The target is a flavodoxin-like domain-containing protein from an Acidimicrobiaceae bacterium.

Target sequence: MNVLVTYSSRSGNTERTAEYIGGEFASRGHDVLVRPWDGLDFAEVSAADLVCVGTWVHGLFVVGQHAADTDRLRKMPMLWNKPVAAFMTYALNAGQAIDDMAEFLEQDMGANVIAGQSMRAKDAAKLVPGFVDDVLARVKVTA

Starting nanobody, numbered sequentially rather than by an antibody scheme: EVQLVESGGGLVQAGGSLRLSCVASGITFGVLEIAWYRQPPGNERDWVATIKRRTTKYADSVKGRFTVSRDNAKNTLYLQMNSLEPEDTATYYCWDKILNIWGQGTLVTVSS

Backbone model:
Amino acid sequence: MNVLVTYSSRSGNTERTAEYIGGEFASRGHDVLVRPWDGLDFAEVSAADLVCVGTWVHGLFVVGQHAADTDRLRKMPMLWNKPVAAFMTYALNAGQAIDDMAEFLEQDMGANVIAGQSMRAKDAAKLVPGFVDDVLARVKVTA
Amino acid sequence: EVQLVESGGGLVQAGGSLRLSCVASGITFGVLEIAWYRQPPGNERDWVATIKRRTTKYADSVKGRFTVSRDNAKNTLYLQMNSLEPEDTATYYCWDKILNIWGQGTLVTVSS
């Protein structure tokens, strides 16, 4: 399966998590490309059987947590009916930002969101295998 | 392995309250449609409530009495049941729609 892992990262936490996800899919015999979404080639998106899309949780302690860079997500190629797994990284509290990201990916980008998970950045390496298990189980039944 | 495990069932008097929990392992509830169903003794499973992200829906028979919620940090789905009546007696199940998997169920008995 051709897997694209694409991300937006400010401090490197989301980038490292995307690389963990890509490594996990590759260790399971998939063809993987890990790319920041800035400069993402439309052909790379079109060729993918699964797209993992990630960003970080942004928020003020008073206002609440939100998916970061949602305005920049609109600059990605459209995800018409692509199976999409969303992931987010956070330091302290994710809130419900993953729900907002998934809704945006479906409503604004046309994605078929099949999975979504927030990961505390310091725990990402140990959470990624479980995330990949979940994604692979769901992509099987949505094909 | 992917599992859903319900808990919190028991015996309660009519008018009482219970909170059921459904803990997922091997999957994440976060962004997808999960539902509560119940099976009264000797009857078919009936839909109770659904949550998809922030959207919730309820069967008419439980509206205003039951509330479904989710704690993403704990990967746990809840069903808060208030103003319980004997007809709420059933085994309660959680269900992941995409994977078509069910928990083992938790029995709720409401006595008059």

None of these binders has been made or tested; all structures and binding effects are predictions.

## Round 1: R54P and L99I

Following R54P and L99I, the complex is predicted to be less stable. Binder Arg54, in CDR2, lies against target Gln96 and forms a salt bridge with Asp100, which proline cannot do. Binder Leu99, in CDR3, rests on target Ala137 and Arg138, where isoleucine presents a different shape. The variant cannot be placed reliably, and either replacement could be responsible.

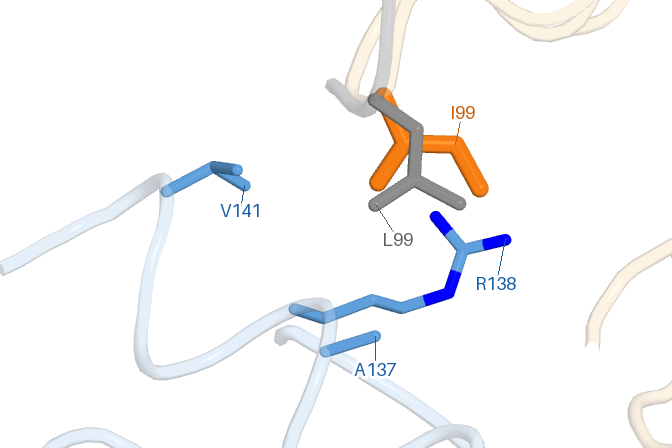
L99I beside target Ala137, Arg138 and Val141, with the old side chain gray, the new one orange and target residues blue. Throughout, dashed lines are the polar contacts of just the one model drawn; the description keeps to bonds found in a majority of the models.

## Round 2: V31I and R53G

The predicted effect of V31I with R53G is a loss of binding. Binder Val31, in CDR1, fits among target Ile98, Ala102, Ala115 and Gly116. Binder Arg53, in CDR2, runs past target Asp99 and Ala102 to pair with Glu103 and Glu106. Added bulk at one position and lost charge at the other are both plausible costs, but the variant's position is uncertain.

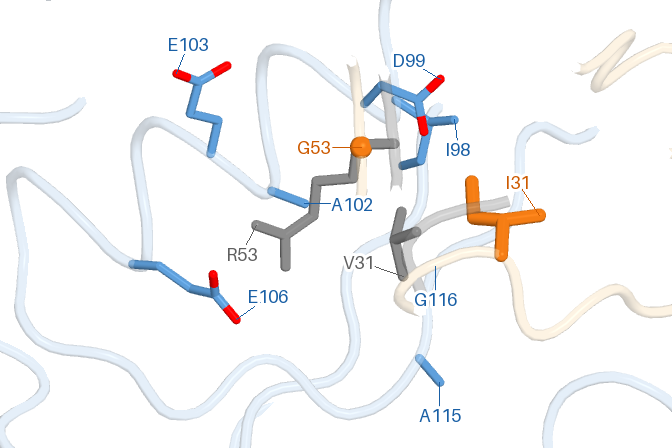
V31I and R53G with target Ile98, Ala102, Glu103 and Glu106.

## Round 3: D96G

If D96G is applied, binding is expected to go down. Binder Asp96, in CDR3, forms a salt bridge with target Arg138. Glycine has no side chain to offer, and no dependable binding geometry emerges. This single replacement suggests that the charge pair helps anchor the loop.

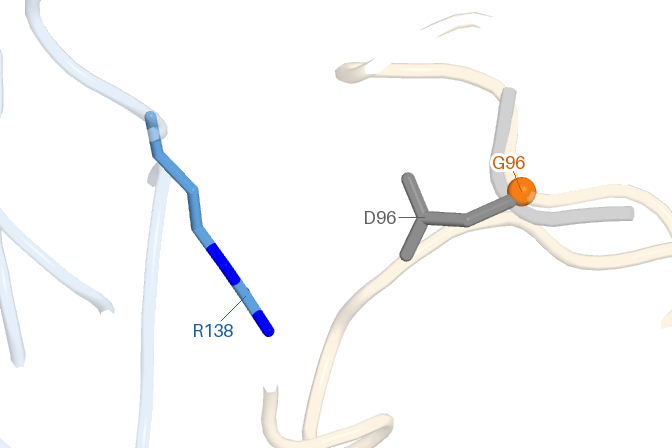
D96G beside target Arg138.

## Round 4: I27Q and I98K

The variant with I27Q and I98K is predicted to bind less strongly. Binder Ile27, in CDR1, leans on target Asp134 and Arg138, while binder Ile98, in CDR3, grazes Arg138, Val141 and Thr142. Both replacements exchange hydrocarbon for polar groups, and lysine may be repelled by the arginine. The modelled arrangement is too uncertain to separate these possibilities.

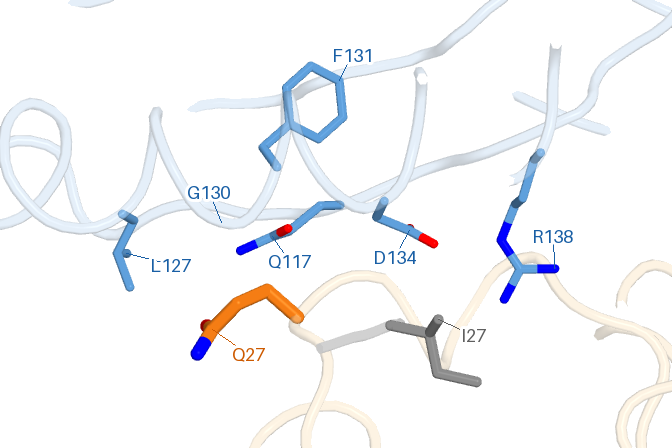
I27Q, overlaid on the earlier design's pose, with target Phe131, Asp134 and Arg138.

## Round 5: L32R and D96M

The binder bearing L32R and D96M underperforms the working design in the prediction. Binder Leu32, in CDR1, contacts target Ile114 and Arg138, the partner of binder Asp96. The pair adds a positive charge near that arginine and removes a negative one. This could explain why the variant finds no clear seat on the target.

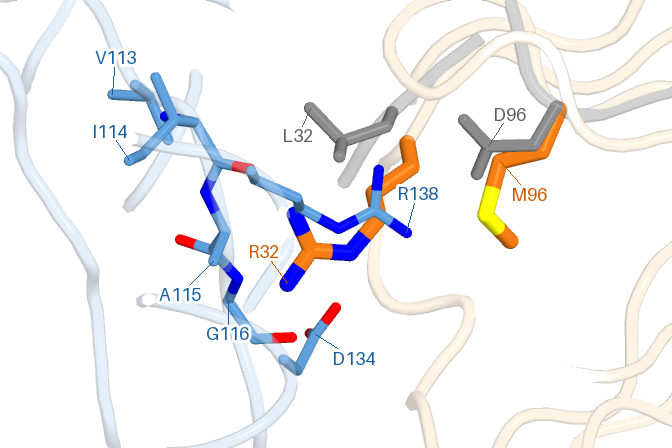
L32R and D96M, overlaid on the earlier design's pose, with target Ile114 and Arg138.

## Round 6: R53Q

With R53Q, the modelled complex is less stable. Glutamine can form hydrogen bonds, but it cannot reproduce the salt bridges from binder Arg53 to target Glu103 and Glu106, and the binding mode becomes uncertain. A neutral amide appears to be a poor substitute against this acidic helix.

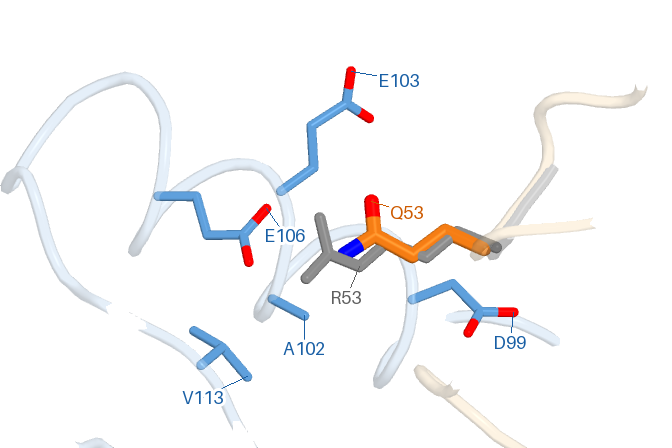
R53Q beside target Ala102, Glu103 and Glu106.

## Round 7: G30S

The computed effect of G30S is a large gain in binding. Binder Gly30, in CDR1, only brushes target Asp99, whereas serine makes a hydrogen bond to the backbone of Gly116, in a target strand. Its neighbours gain too: the backbones of binder Thr28 and Val31 bond to target Arg138 and Asp99 respectively, and binder Leu32 reaches target Ala115. One hydroxyl seems to settle the whole loop. Ser30 enters the working design.

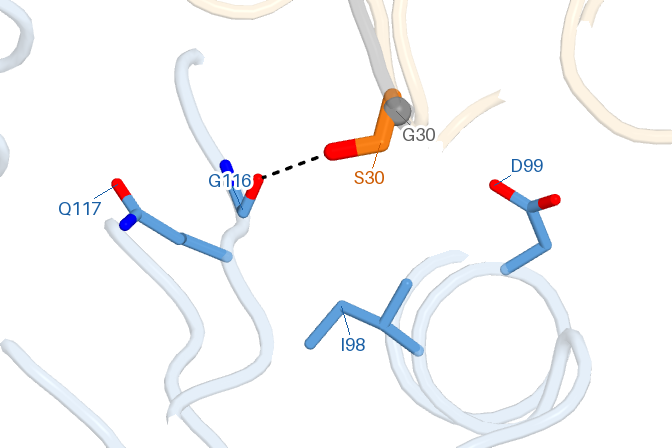
G30S with target Ile98, Asp99, Gly116 and Gln117.

## Round 8: I27L and S30G

If I27L and S30G are applied, predicted binding falls sharply. Glycine removes the hydroxyl that links binder Ser30 to target Gly116, while leucine reshapes the binder side chain lying on target Asp134 and Arg138. The variant has no trustworthy placement. Undoing the previous gain probably contributes, although leucine's share is unknown.

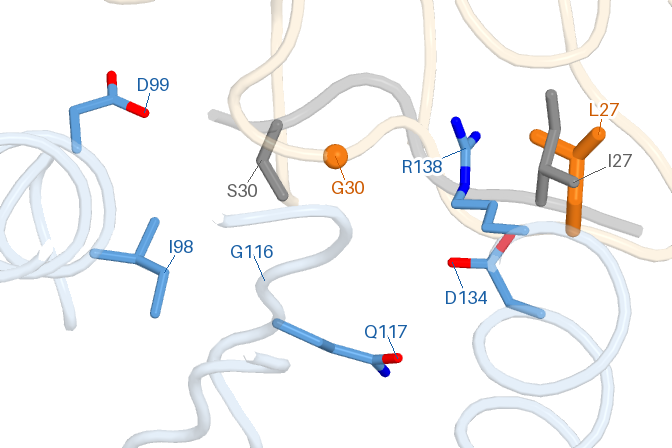
I27L and S30G with target Gly116, Asp134 and Arg138.

## Round 9: R54V

The R54V variant is expected to bind far less strongly. Binder Arg54 now makes a hydrogen bond to target Gln96 as well as lying against it and pairing with Asp100. Valine is short and nonpolar, and the resulting complex is poorly defined. The site appears to need arginine's reach and charged tip.

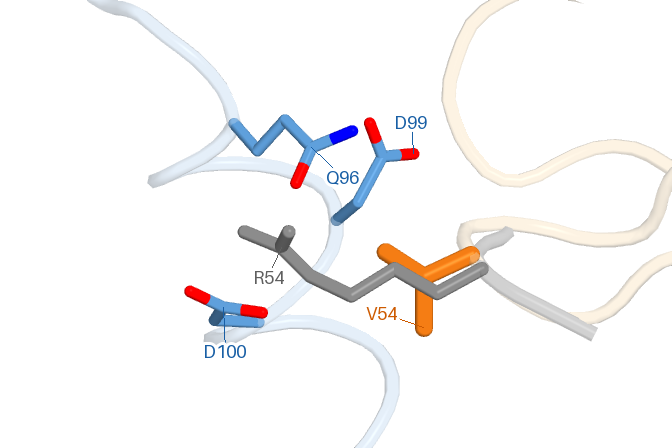
R54V beside target Gln96, Asp99 and Asp100.

## Round 10: R53F

The binder bearing R53F is predicted to underperform the working design. The ring lies on target Ala102, Glu103 and Glu106, but arginine's salt bridges and its contact with Asp99 disappear. CDR1 also loosens: binder Ile27 leaves target Asp134, and binder Thr28 loses its backbone bonds to Asp134 and Arg138. In this setting, ring packing apparently does not repay those losses.

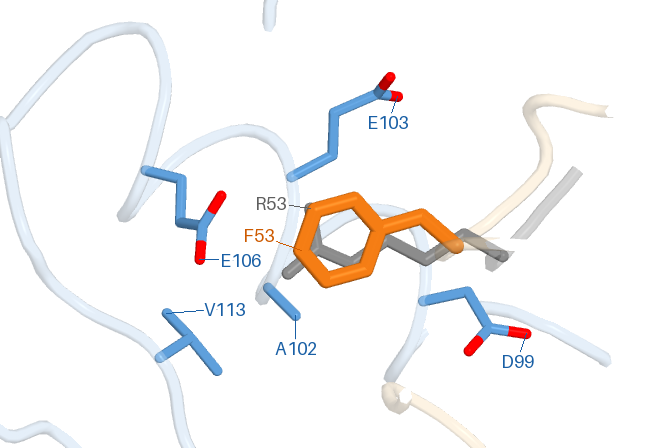
R53F with target Asp99, Ala102, Glu103 and Glu106.

## Round 11: V31I

Following V31I, the complex is predicted to be much less stable. Binder Val31 sits among target Ile98, Ala102, Ala115 and Gly116, with its backbone bonded to Asp99. Isoleucine adds just one carbon, yet the binder can no longer be positioned with confidence. The likely lesson is that this space has no room to spare.

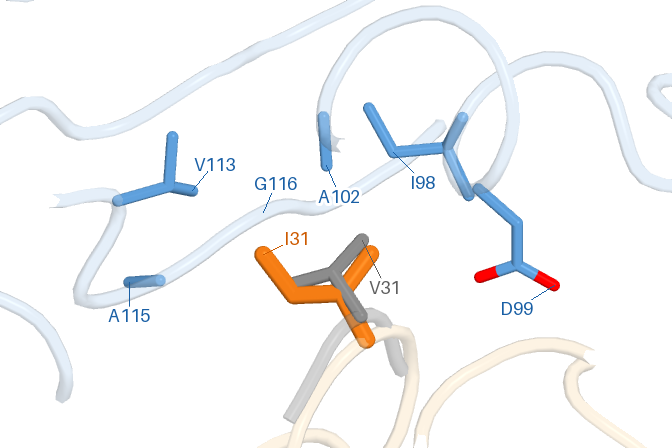
V31I among target Ile98, Asp99, Ala102, Ala115 and Gly116.

## Round 12: I27V

The prediction for I27V is a large loss of binding. Valine shortens the binder side chain that rests on target Asp134 and Arg138, and the variant's orientation is unresolved. Isoleucine's extra carbon may be needed to reach this helix, though the contacts do not explain so large an effect.

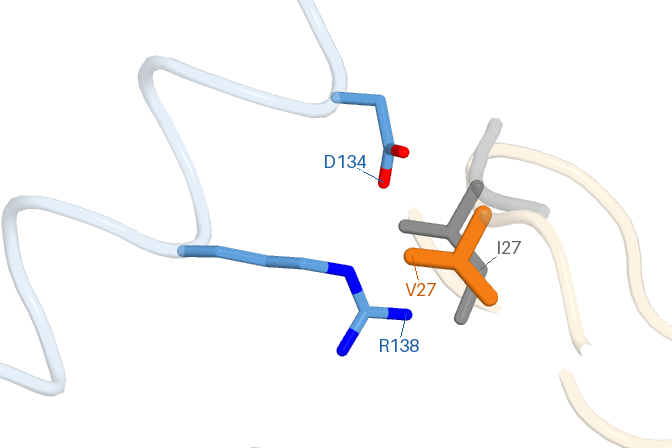
I27V beside target Asp134 and Arg138.

## Round 13: T28S and T55K

If T28S and T55K are applied, binding is expected to go up. Binder Ser28 keeps threonine's backbone bonds to target Asp134 and Arg138, but its hydroxyl bonds to the Gly116 backbone instead of Asp134. In CDR2, binder Thr55 has no lasting contact, whereas lysine pairs with target Glu103. Meanwhile, binder Ser30 gives up its Gly116 bond, and binder Arg53 no longer lies against target Glu106, though their salt bridge remains. Either replacement may drive the gain, and both are kept.

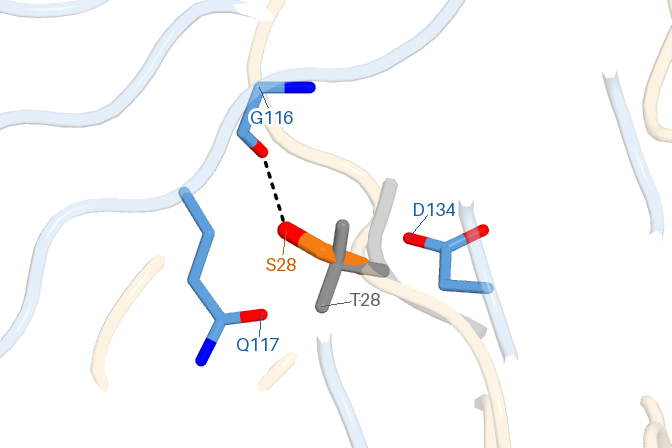
T28S with target Gly116, Gln117 and Asp134.

## Round 14: R53N and L99I

The variant with R53N and L99I is predicted to bind far less strongly. Asparagine has neither the length nor the charge with which binder Arg53 engages target Glu103 and Glu106. Isoleucine moves the branch point of binder residue 99, which faces target Ala137 and Arg138. No reliable complex is obtained, and the two effects cannot be separated.

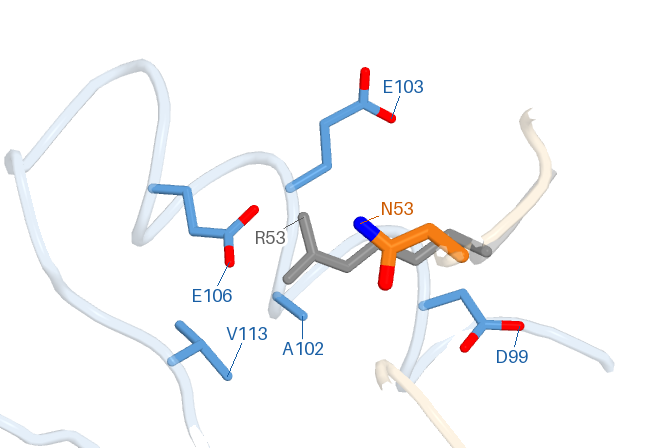
R53N beside target Ala102, Glu103 and Glu106.

## Round 15: S28G and K52A

The binder bearing S28G and K52A falls far below the working design in the prediction. Glycine removes the hydroxyl joining binder Ser28 to the target Gly116 backbone. Alanine removes the charge by which binder Lys52, in CDR2, pairs with target Glu106. Each loop thus gives up a polar anchor, which may explain the uncertain placement.

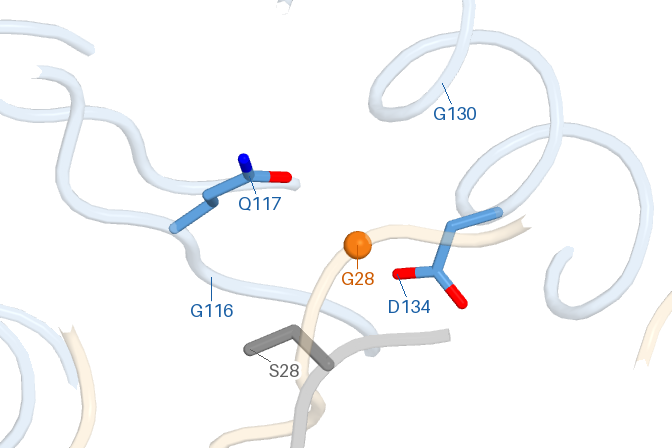
S28G with target Gly116, Gln117 and Asp134.

## Round 16: R53F and K55R

Following R53F and K55R, the modelled complex is more stable. Binder Phe53 gives up arginine's salt bridges and covers target Ala102, Glu103, Glu106 and Val113. Binder Arg55 retains lysine's salt bridge to Glu103 and also lies against that residue. In CDR1, Ser28 gains contact with target Gln117 and Val31 with target Val113, although Ser28 loses its backbone bonds and Leu32 leaves target Ile114.

R53F alone was unfavorable in round 10, when binder residue 55 was threonine. A positive residue there may now satisfy Glu103 and free position 53 for packing, though no variant isolates this effect. Both replacements are carried forward.

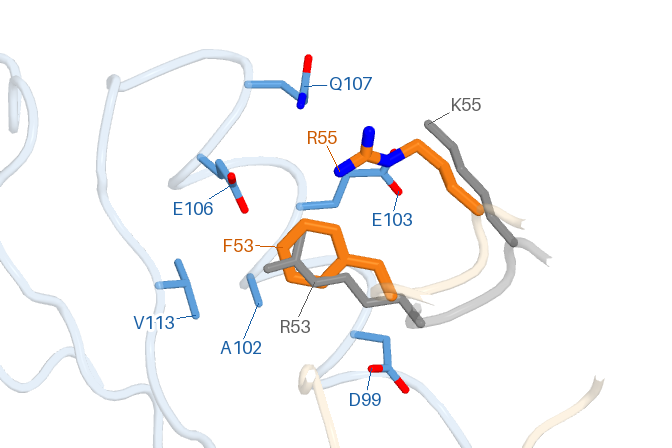
R53F and K55R with target Ala102, Glu103, Glu106 and Val113.

## Round 17: S30E and V31G

The computed effect of S30E with V31G is a gain in binding. Binder Ser30 makes only glancing contact by this stage. Glutamate extends along target Ile98, Gln117 and Ser118, bonding to both the backbone and the side chain of Ser118. Binder Gly31 sheds valine's packing but keeps the backbone bond to target Asp99. Binder Ser28 recovers its backbone bonds and Leu32 returns to target Ile114, while binder Phe53 leaves target Val113. Less bulk at 31 may let the loop reseat as glutamate grips the strand, but their contributions are not separable. Both join the working design.

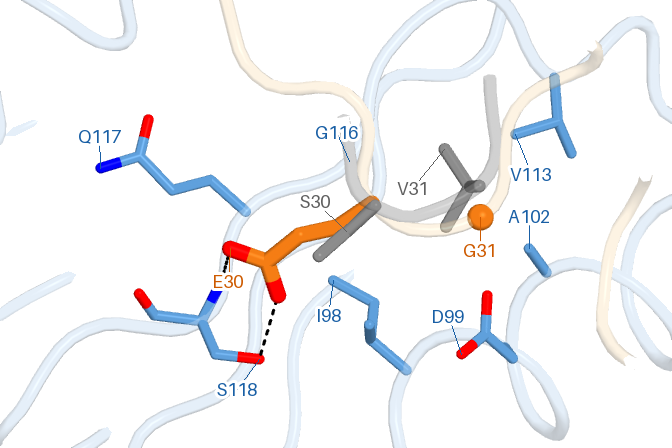
S30E and V31G with target Ile98, Asp99, Gln117 and Ser118.

## Round 18: G26D and R54G

If G26D and R54G are applied, predicted binding drops steeply. Binder residue 26, in CDR1, only skims target Asp134 before and after, although aspartate brings a like charge near it. Binder Gly54 merely grazes target Asp99, forfeiting arginine's interactions with Gln96 and Asp100. Framework Asn72 also loses its hydrogen bond to target Asp99. Together with round 9, this points to the missing arginine as the likelier cause.

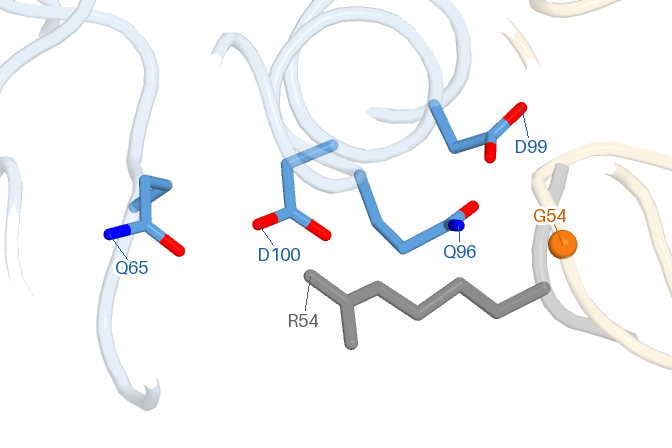
R54G beside target Gln96, Asp99 and Asp100.

## What the target wants

The best design is that of round 17, carrying T28S, G30E, V31G, R53F and T55R relative to the start. It is predicted to bind far better than the starting nanobody, with a confidently modelled interface.

Final sequence: EVQLVESGGGLVQAGGSLRLSCVASGISFEGLEIAWYRQPPGNERDWVATIKFRRTKYADSVKGRFTVSRDNAKNTLYLQMNSLEPEDTATYYCWDKILNIWGQGTLVTVSS

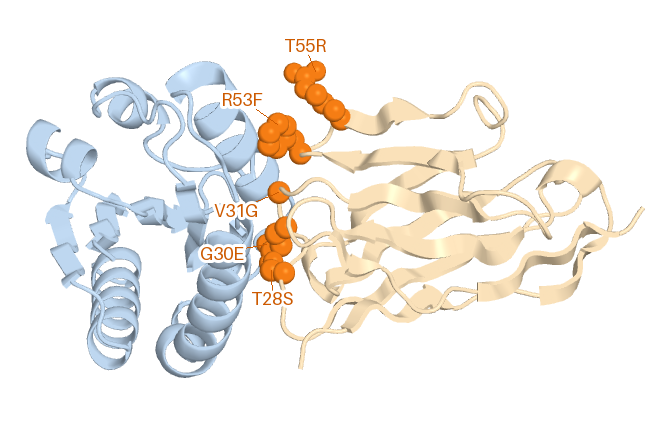
The final complex, with the target pale blue, the binder pale orange and side chains that differ from the start as orange spheres.

Along the target's acidic helix, the predictions favor long, positive binder side chains: Lys52 for Glu106, Arg54 for Asp100 and neighbouring Gln96, and Arg55 for Glu103. Framework Arg70 and Asn72 engage target Asp99. Binder position 53 takes arginine, or phenylalanine when accompanied by Arg55.

At the target strand, they favor hydrogen-bonding side chains in CDR1, with Ser28 reaching the Gly116 backbone and Glu30 reaching Ser118. Binder position 31 does best small, with its backbone bonded to target Asp99.

Around target Arg138, they favor a negative charge at binder Asp96 and hydrophobic support from binder Leu32, Ile98 and Leu99, with Ile27 on nearby target Asp134.

The predictions argue against removing the charge at binder positions 54 or 96, placing small or amide side chains at 53, enlarging 31 or shortening 27. Variants that add positive charge near target Arg138 also fare poorly, though each carries a second replacement.